The target is a bacterial F5/8 type C domain-containing protein, possibly just one domain of it. Its binding site combines exposed strands with loops rich in small residues.

Target sequence: MRSDLISHLAPAQSLRPASQDDPSVPVNGIGVDLANYDSAVVLVDAGTITGAGASLTVEVQHSDDNSAWTAVPSDELDGTEPVITSANHQQVHKIGYRGIKRYLRVCLTAKAGTTPTLPVGATVVRGKPRRLPA

Starting minibinder, 66 residues: QFEREVEEVLEEMRRRAGEELYEDFAKAARSLLAIARRRGYEGGREEEYRRQLRDIYEAFRRDLAQ

A model of the two together, with the target as the first chain:
């Protein structure tokens, strides 16, 4: 990686920062187009999780057409999708993508807790651009 | 081994927690189990799942104390 990081990265939101207090699942993030980038990393930014029994389950999905989505298979992710609780909140979780599909998104597939506060956002950082700046 | 560990902590939490907290714990633990089954256990992944399970369990232990 060059010392000038800003010109080599193209971040895009998949889950807009918000508290996920509403119990509805799934929450599907915005699809992020990976065309013209050779690398992608998912960053899941967890705020302060509160409430007895509170948790969030994260799933990274990919798609060829931004319409039909599947979970990224085991050999195409670096790292593990987190189950976020107060034991691992207040940090950024990172998951690398090694797949070849054009679109990537972050979803919440399960939520738990009694009146929970579940603040989270997720960003897909696209890297290794075929053209500079990204 | 990891899957047996999940069943053991589910049984323990069932004995210790009220219905609502147990159901929340079970959802979190089973979510982790589903991730593990989909992603497999190679390349240090099983150790990561065990760490996550212990972290989930300890968070819920604190909730029991409330």

The binder's second and third helices face the site. At one end lie the target's Ala52–Gly53 and Gly113–Thr114 loops; elsewhere are its acidic Glu59 and Glu81 and loop residues from Ala71 to Asn88. All structures and outcomes here are computed predictions, not assay measurements. Each design is made from, and compared with, the best so far, called the reference.

## Position 39 to histidine

Does p.Arg39His weaken or strengthen the binder's grip on the target? Neither: the predicted grip is essentially unchanged. On helix 2, histidine keeps arginine's contacts with target Ser74 and Leu77 and adds a hydrogen bond to Glu81. However, helix 3 loses hydrogen bonds to target Thr80 and Val83, so gains and losses may cancel. The starting design remains the reference.

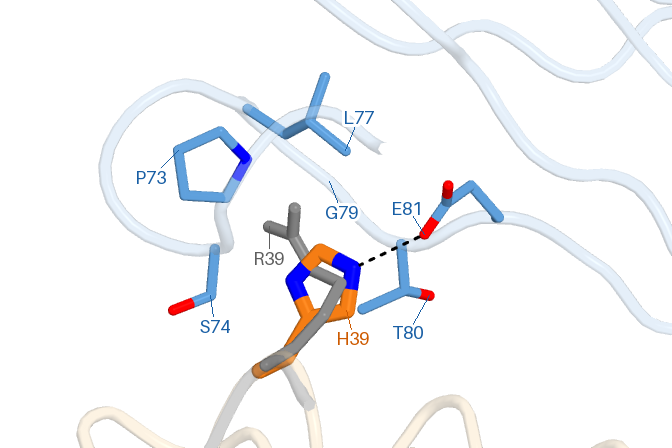
The p.Arg39His substitution, old side chain gray and new orange, with target residues including Ser74, Leu77 and Glu81 in blue. Dashes in these pictures mark polar contacts in a single prediction; only those that persist from model to model count as bonds in the text.

## Position 63 to valine

Should I prioritize p.Asp63Val when choosing binders to make? There is no particular reason to; predicted binding stays about level. On helix 3, valine still touches target Ala52 but gives up aspartate's hydrogen bond to the Gly53 backbone. New contacts, including binder Leu21 against target Ala52, may compensate. The reference keeps aspartate.

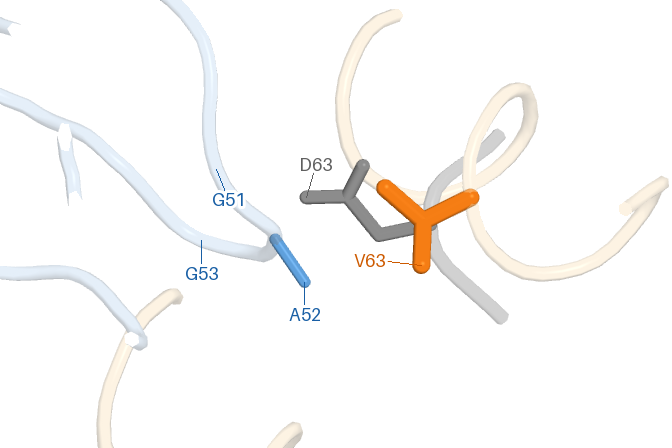
The p.Asp63Val substitution beside target Gly51, Ala52 and Gly53.

## Position 24 to threonine

Up, down or flat: how does p.Asp24Thr affect binding? Down, in the prediction. Binder Asp24, on helix 2, lies against target Gly53, Ala112 and Gly113 and hydrogen-bonds to the Gly113 backbone. With threonine, the binder cannot be placed reliably. Its branched side chain may fit poorly between these loops.

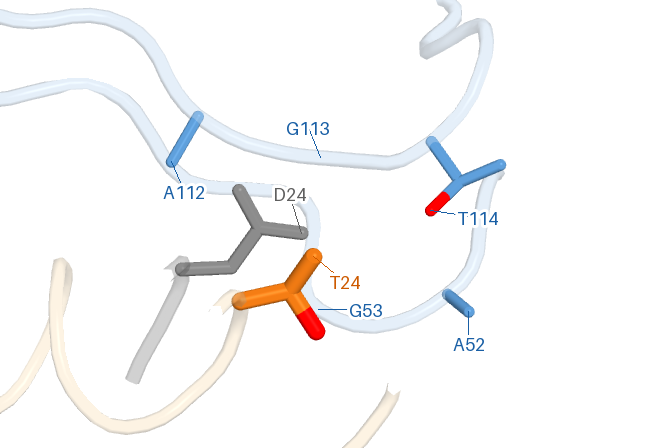
The p.Asp24Thr substitution with target Gly53, Ala112 and Gly113.

## Positions 38 and 48

Do p.Arg38Asn and p.Glu48Asp together tighten or loosen the grip? They are predicted to loosen it. On helix 2, Arg38 forms salt bridges with target Glu59 and Glu81, whereas asparagine leaves only a backbone hydrogen bond to Ser74. On helix 3, Glu48 hydrogen-bonds to target Thr80, which the shorter aspartate hardly reaches. Either loss could be responsible.

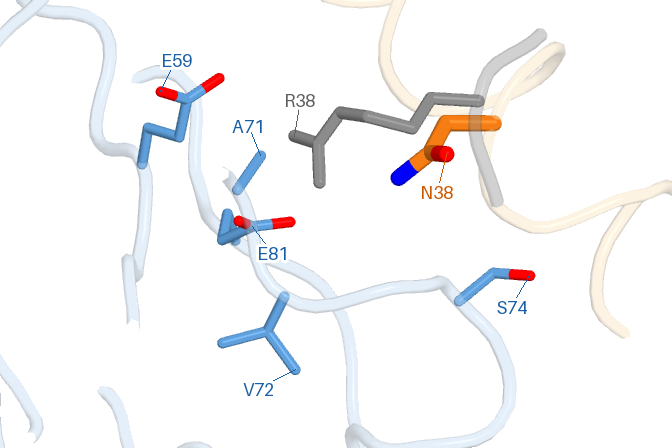
The p.Arg38Asn substitution with target Glu59, Ser74 and Glu81.

## Positions 25 and 61

Does p.Phe25Met with p.Arg61Leu deserve priority? Yes; predicted binding rises greatly, and this design becomes the reference. On helix 2, Phe25 has no lasting target contact, while the more flexible methionine settles against target Gly53. Position 61, on helix 3, makes no stable contact as either residue.

Binder Leu21 also gains contact with target Ala52, and binder Arg62 bonds to the target's Ser86 backbone, although binder Phe60 leaves Gly53 and Glu48 loses its bond to target Thr80. The helices may sit better against the loops, but neither substitution can be credited alone.

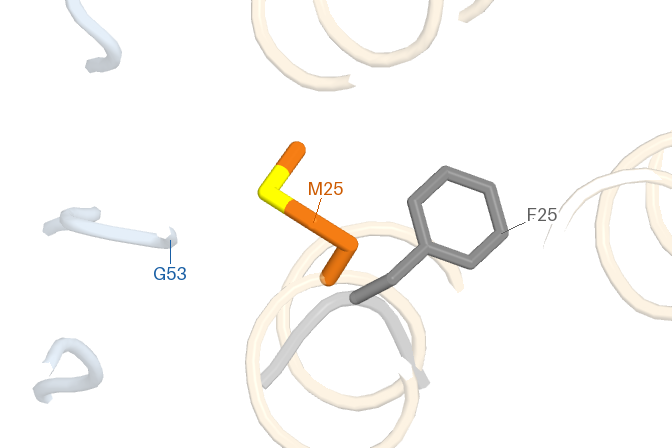
The p.Phe25Met substitution beside target Gly53.

## Position 59 to methionine

Does p.Ala59Met send binding up, send it down or leave it flat? Predicted binding goes sharply down. Ala59, on helix 3, only grazes target Thr85, Ser86 and Ala87. Methionine reaches target Gly53 and Thr85, but binder Met25 loses Gly53 and binder Arg62 loses its bond to the Ser86 backbone. The extra bulk probably crowds out neighboring contacts.

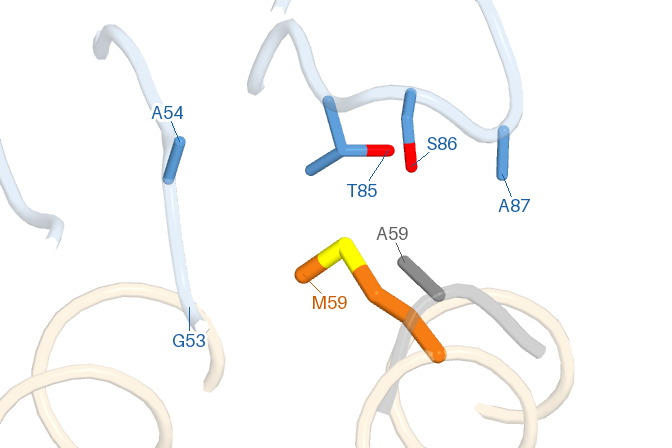
The p.Ala59Met substitution with target Gly53, Thr85 and Ser86.

## Position 63 to asparagine

Does p.Asp63Asn strengthen or weaken the grip? It greatly weakens the modelled grip. Asparagine removes a negative charge yet keeps both the contact with target Ala52 and the hydrogen bond to the Gly53 backbone. Binder Leu21 does lose Ala52, but the contacts scarcely explain so large a fall. Nor does charge alone, since valine is tolerated here in the starting design.

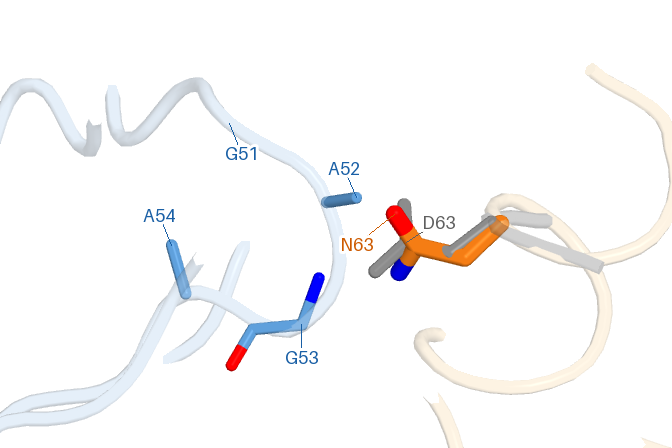
The p.Asp63Asn substitution beside target Ala52, Gly53 and Ala54.

## Positions 32 and 59

Should I prioritize p.Leu32Tyr with p.Ala59Leu? No; expected binding falls steeply. Leu32, on helix 2, just brushes target Val83, as binder Ala59 does the target's Thr85–Ala87 stretch. Both replacements are larger, and no dependable binding arrangement emerges. Crowding is plausible, as with methionine at 59, but the two effects cannot be separated.

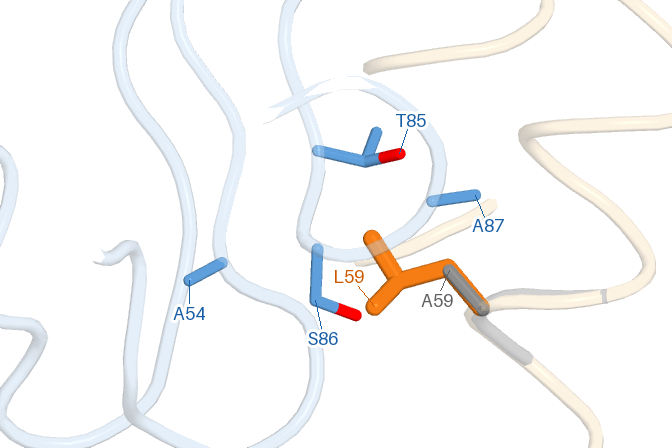
The p.Ala59Leu substitution, overlaid on the earlier design's pose, with target Thr85, Ser86 and Ala87.

## Positions 27 and 32

Up, down or flat for p.Lys27Glu with p.Leu32Tyr? Far down, as computed. Lys27, on helix 2, hydrogen-bonds to the target's Lys111 backbone and rests against Ala112. A glutamate side chain cannot donate that bond, and tyrosine may be too bulky beside target Val83. The variant's placement is uncertain, so both explanations are tentative.

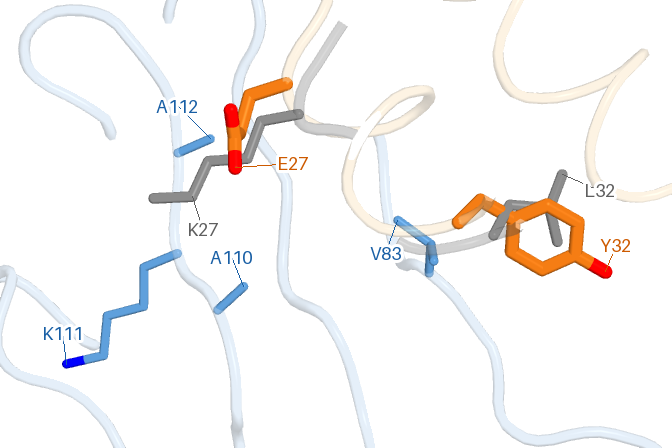
The p.Lys27Glu and p.Leu32Tyr substitutions with target Val83, Lys111 and Ala112.

## Position 21 to threonine

What does p.Leu21Thr do to the grip? It is predicted to weaken it severely. Leu21, on helix 2, makes a nonpolar contact with target Ala52. Threonine is shorter and more polar, so it may fail to cover that residue, though there is no trustworthy model of the complex to confirm this.

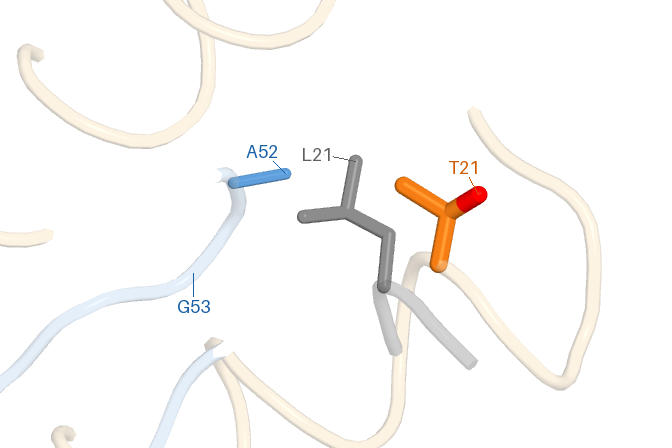
The p.Leu21Thr substitution beside target Ala52 and Gly53.

## Positions 35 and 55

Is p.Ile35Trp with p.Asp55Glu worth prioritizing? No; predicted binding drops heavily. Ile35, on helix 2, lies against target Glu81, and Asp55, on helix 3, against target Ala87. The variant finds no convincing position on the target. Tryptophan's large ring may not fit, but the longer glutamate could also contribute.

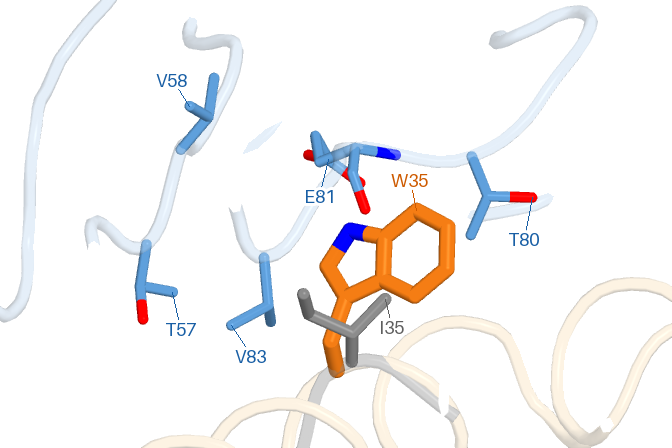
The p.Ile35Trp substitution, overlaid on the earlier design's pose, with target Thr57, Glu81 and Val83.

## Positions 27 and 55

Which way does binding move with p.Lys27Glu and p.Asp55Thr? Far down, in the model. Threonine preserves the contact with target Ala87, and glutamate still touches target Ala112, but the hydrogen bond to the Lys111 backbone disappears. Both designs carrying Glu27 fare badly, which suggests that lysine matters, although neither tests that substitution alone.

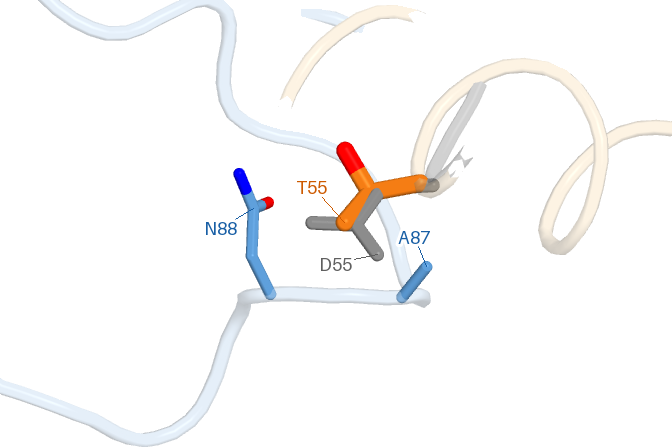
The p.Asp55Thr substitution beside target Ala87 and Asn88.

## Position 59 to glycine

Does p.Ala59Gly loosen or tighten the grip? It loosens the predicted grip greatly. Alanine's light touch on target Thr85, Ser86 and Ala87 gives way to an unreliable complex. Glycine lacks the methyl group and tends to destabilize helices. Since larger residues also fare poorly, alanine may offer both a close fit and a steady helix.

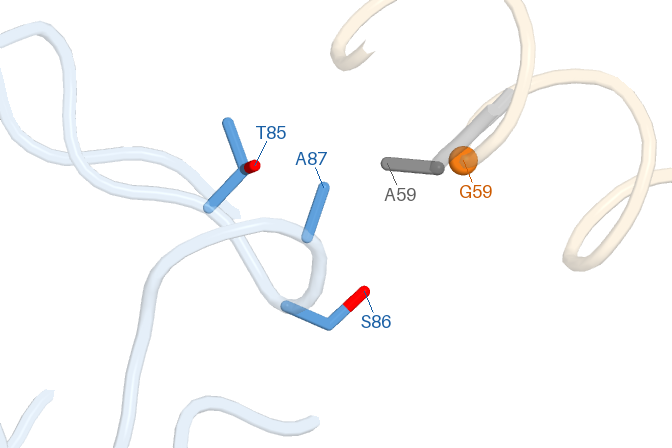
The p.Ala59Gly substitution with target Thr85, Ser86 and Ala87.

## Position 24 to asparagine

Should I prioritize p.Asp24Asn? Yes; predicted binding rises, and Asn24 joins Met25 and Leu61 in the reference. Asparagine keeps the hydrogen bond to the target's Gly113 backbone and adds bonds to the Ala52 backbone and Thr114. Binder Glu20 also comes to rest on Thr114. An amide both donates and accepts hydrogen bonds, which may link these loops better than aspartate's carboxylate or threonine's shorter reach allows.

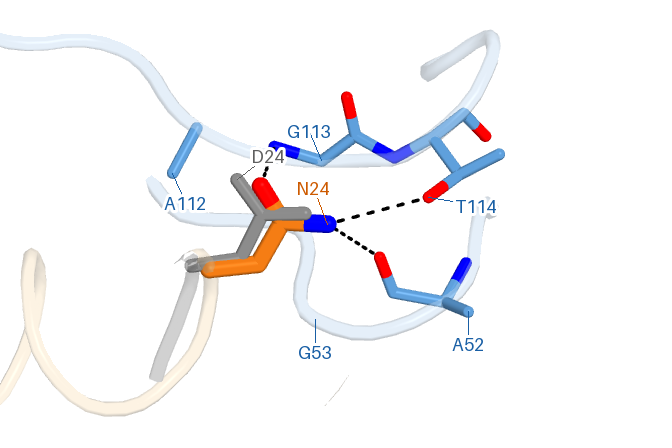
The p.Asp24Asn substitution with target Ala52, Gly113 and Thr114.

## Position 62 to glycine

Up, down or flat for p.Arg62Gly? Essentially flat, as predicted. On helix 3, glycine loses arginine's hydrogen bond to the target's Ser86 backbone, and binder Glu58 loses contact with target Ala87. These interactions seem to contribute little. The reference keeps arginine.

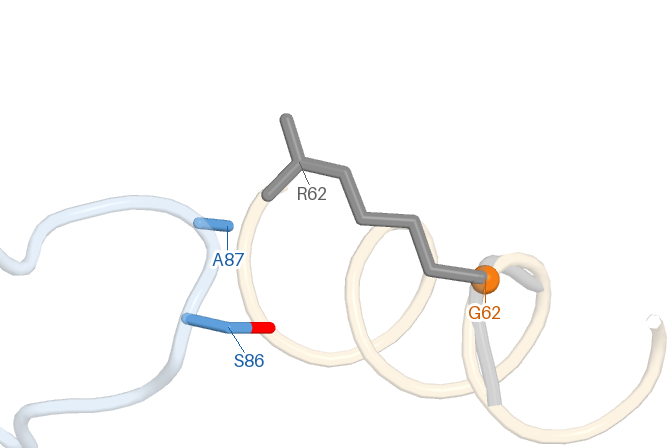
The p.Arg62Gly substitution beside target Ser86 and Ala87.

## Position 39 to methionine

Does p.Arg39Met weaken or strengthen the grip? It strengthens the computed grip and is carried into the reference. Binder Arg39 has a salt bridge to target Glu81 and a hydrogen bond to the Val72 backbone. Methionine gives up both, retains target Ser74 and Leu77, and adds Pro73.

Binder Arg38 now bonds to the Val72 backbone, and binder Leu32 closes against target Val83. A flexible nonpolar chain may suit the proline and leucine surface better than arginine or histidine does.

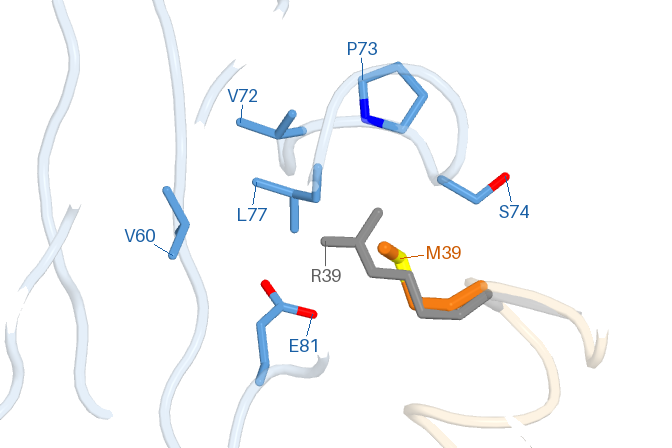
The p.Arg39Met substitution with target Pro73, Ser74 and Leu77.

## Positions 24 and 35

Should p.Asn24Asp with p.Ile35Arg take priority? No; predicted binding falls far. Where isoleucine simply touches target Glu81, arginine adds a salt bridge and bonds to the Val58 and Glu81 backbones. Aspartate, however, loses asparagine's bonds to the target's Ala52 and Gly113 backbones, and binder Glu20 leaves target Thr114. Undoing the earlier gain probably contributes, while arginine's own effect is unresolved.

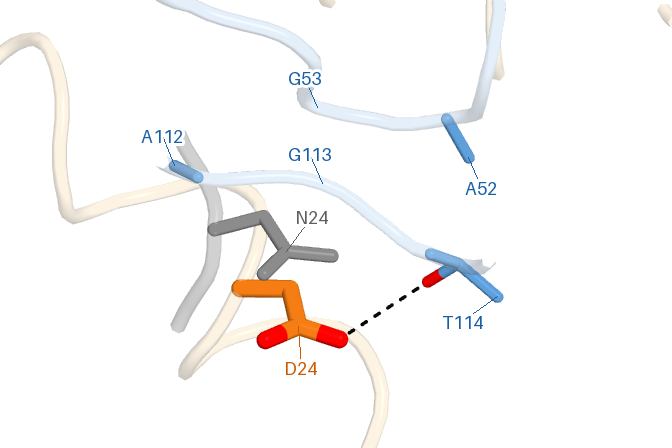
The p.Asn24Asp substitution with target Ala52, Gly113 and Thr114.

## What the target wants

The best design carries p.Asp24Asn, p.Phe25Met, p.Arg39Met and p.Arg61Leu, and is predicted to bind far better than the start, with a confidently modelled interface.

Its sequence: QFEREVEEVLEEMRRRAGEELYENMAKAARSLLAIARRMGYEGGREEEYRRQLRDIYEAFLRDLAQ

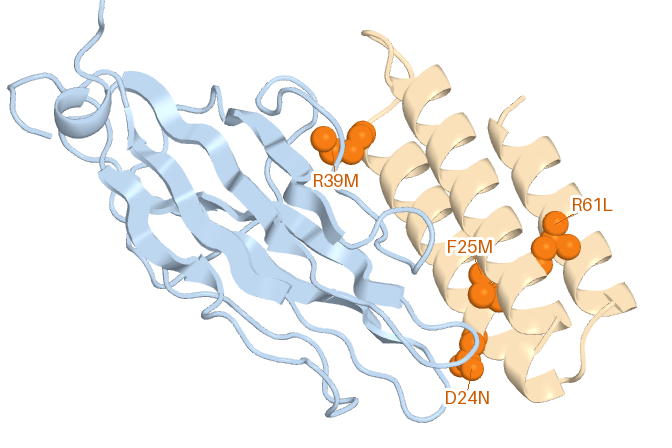
The final complex, with the target pale blue, the binder pale orange and side chains that differ from the start as orange spheres.

On binder helix 2, the predictions favor an amide at 24 to link the target's Ala52 and Gly113 loops, leucine at 21 against target Ala52, and methionine at 39 against target Pro73 and Leu77. Binder Met25 covers target Gly53, though its benefit is seen only together with Leu61. Paired substitutions also suggest keeping Lys27 for the target's Lys111 backbone, Arg38 for target Glu59 and Glu81, and medium-sized nonpolar residues at 32 and 35.

On helix 3, binder Arg45, Glu48, Tyr49 and Gln52 meet the target loop around Thr80. The predictions favor alanine at 59, tolerate glycine at 62, and accept aspartate at 63, or valine in the starting design.

They disfavor threonine at 21 or 24, asparagine at 63, and either shrinking or enlarging residue 59. With less certainty, they also argue against glutamate at 27 and bulky aromatic side chains at 32 or 35.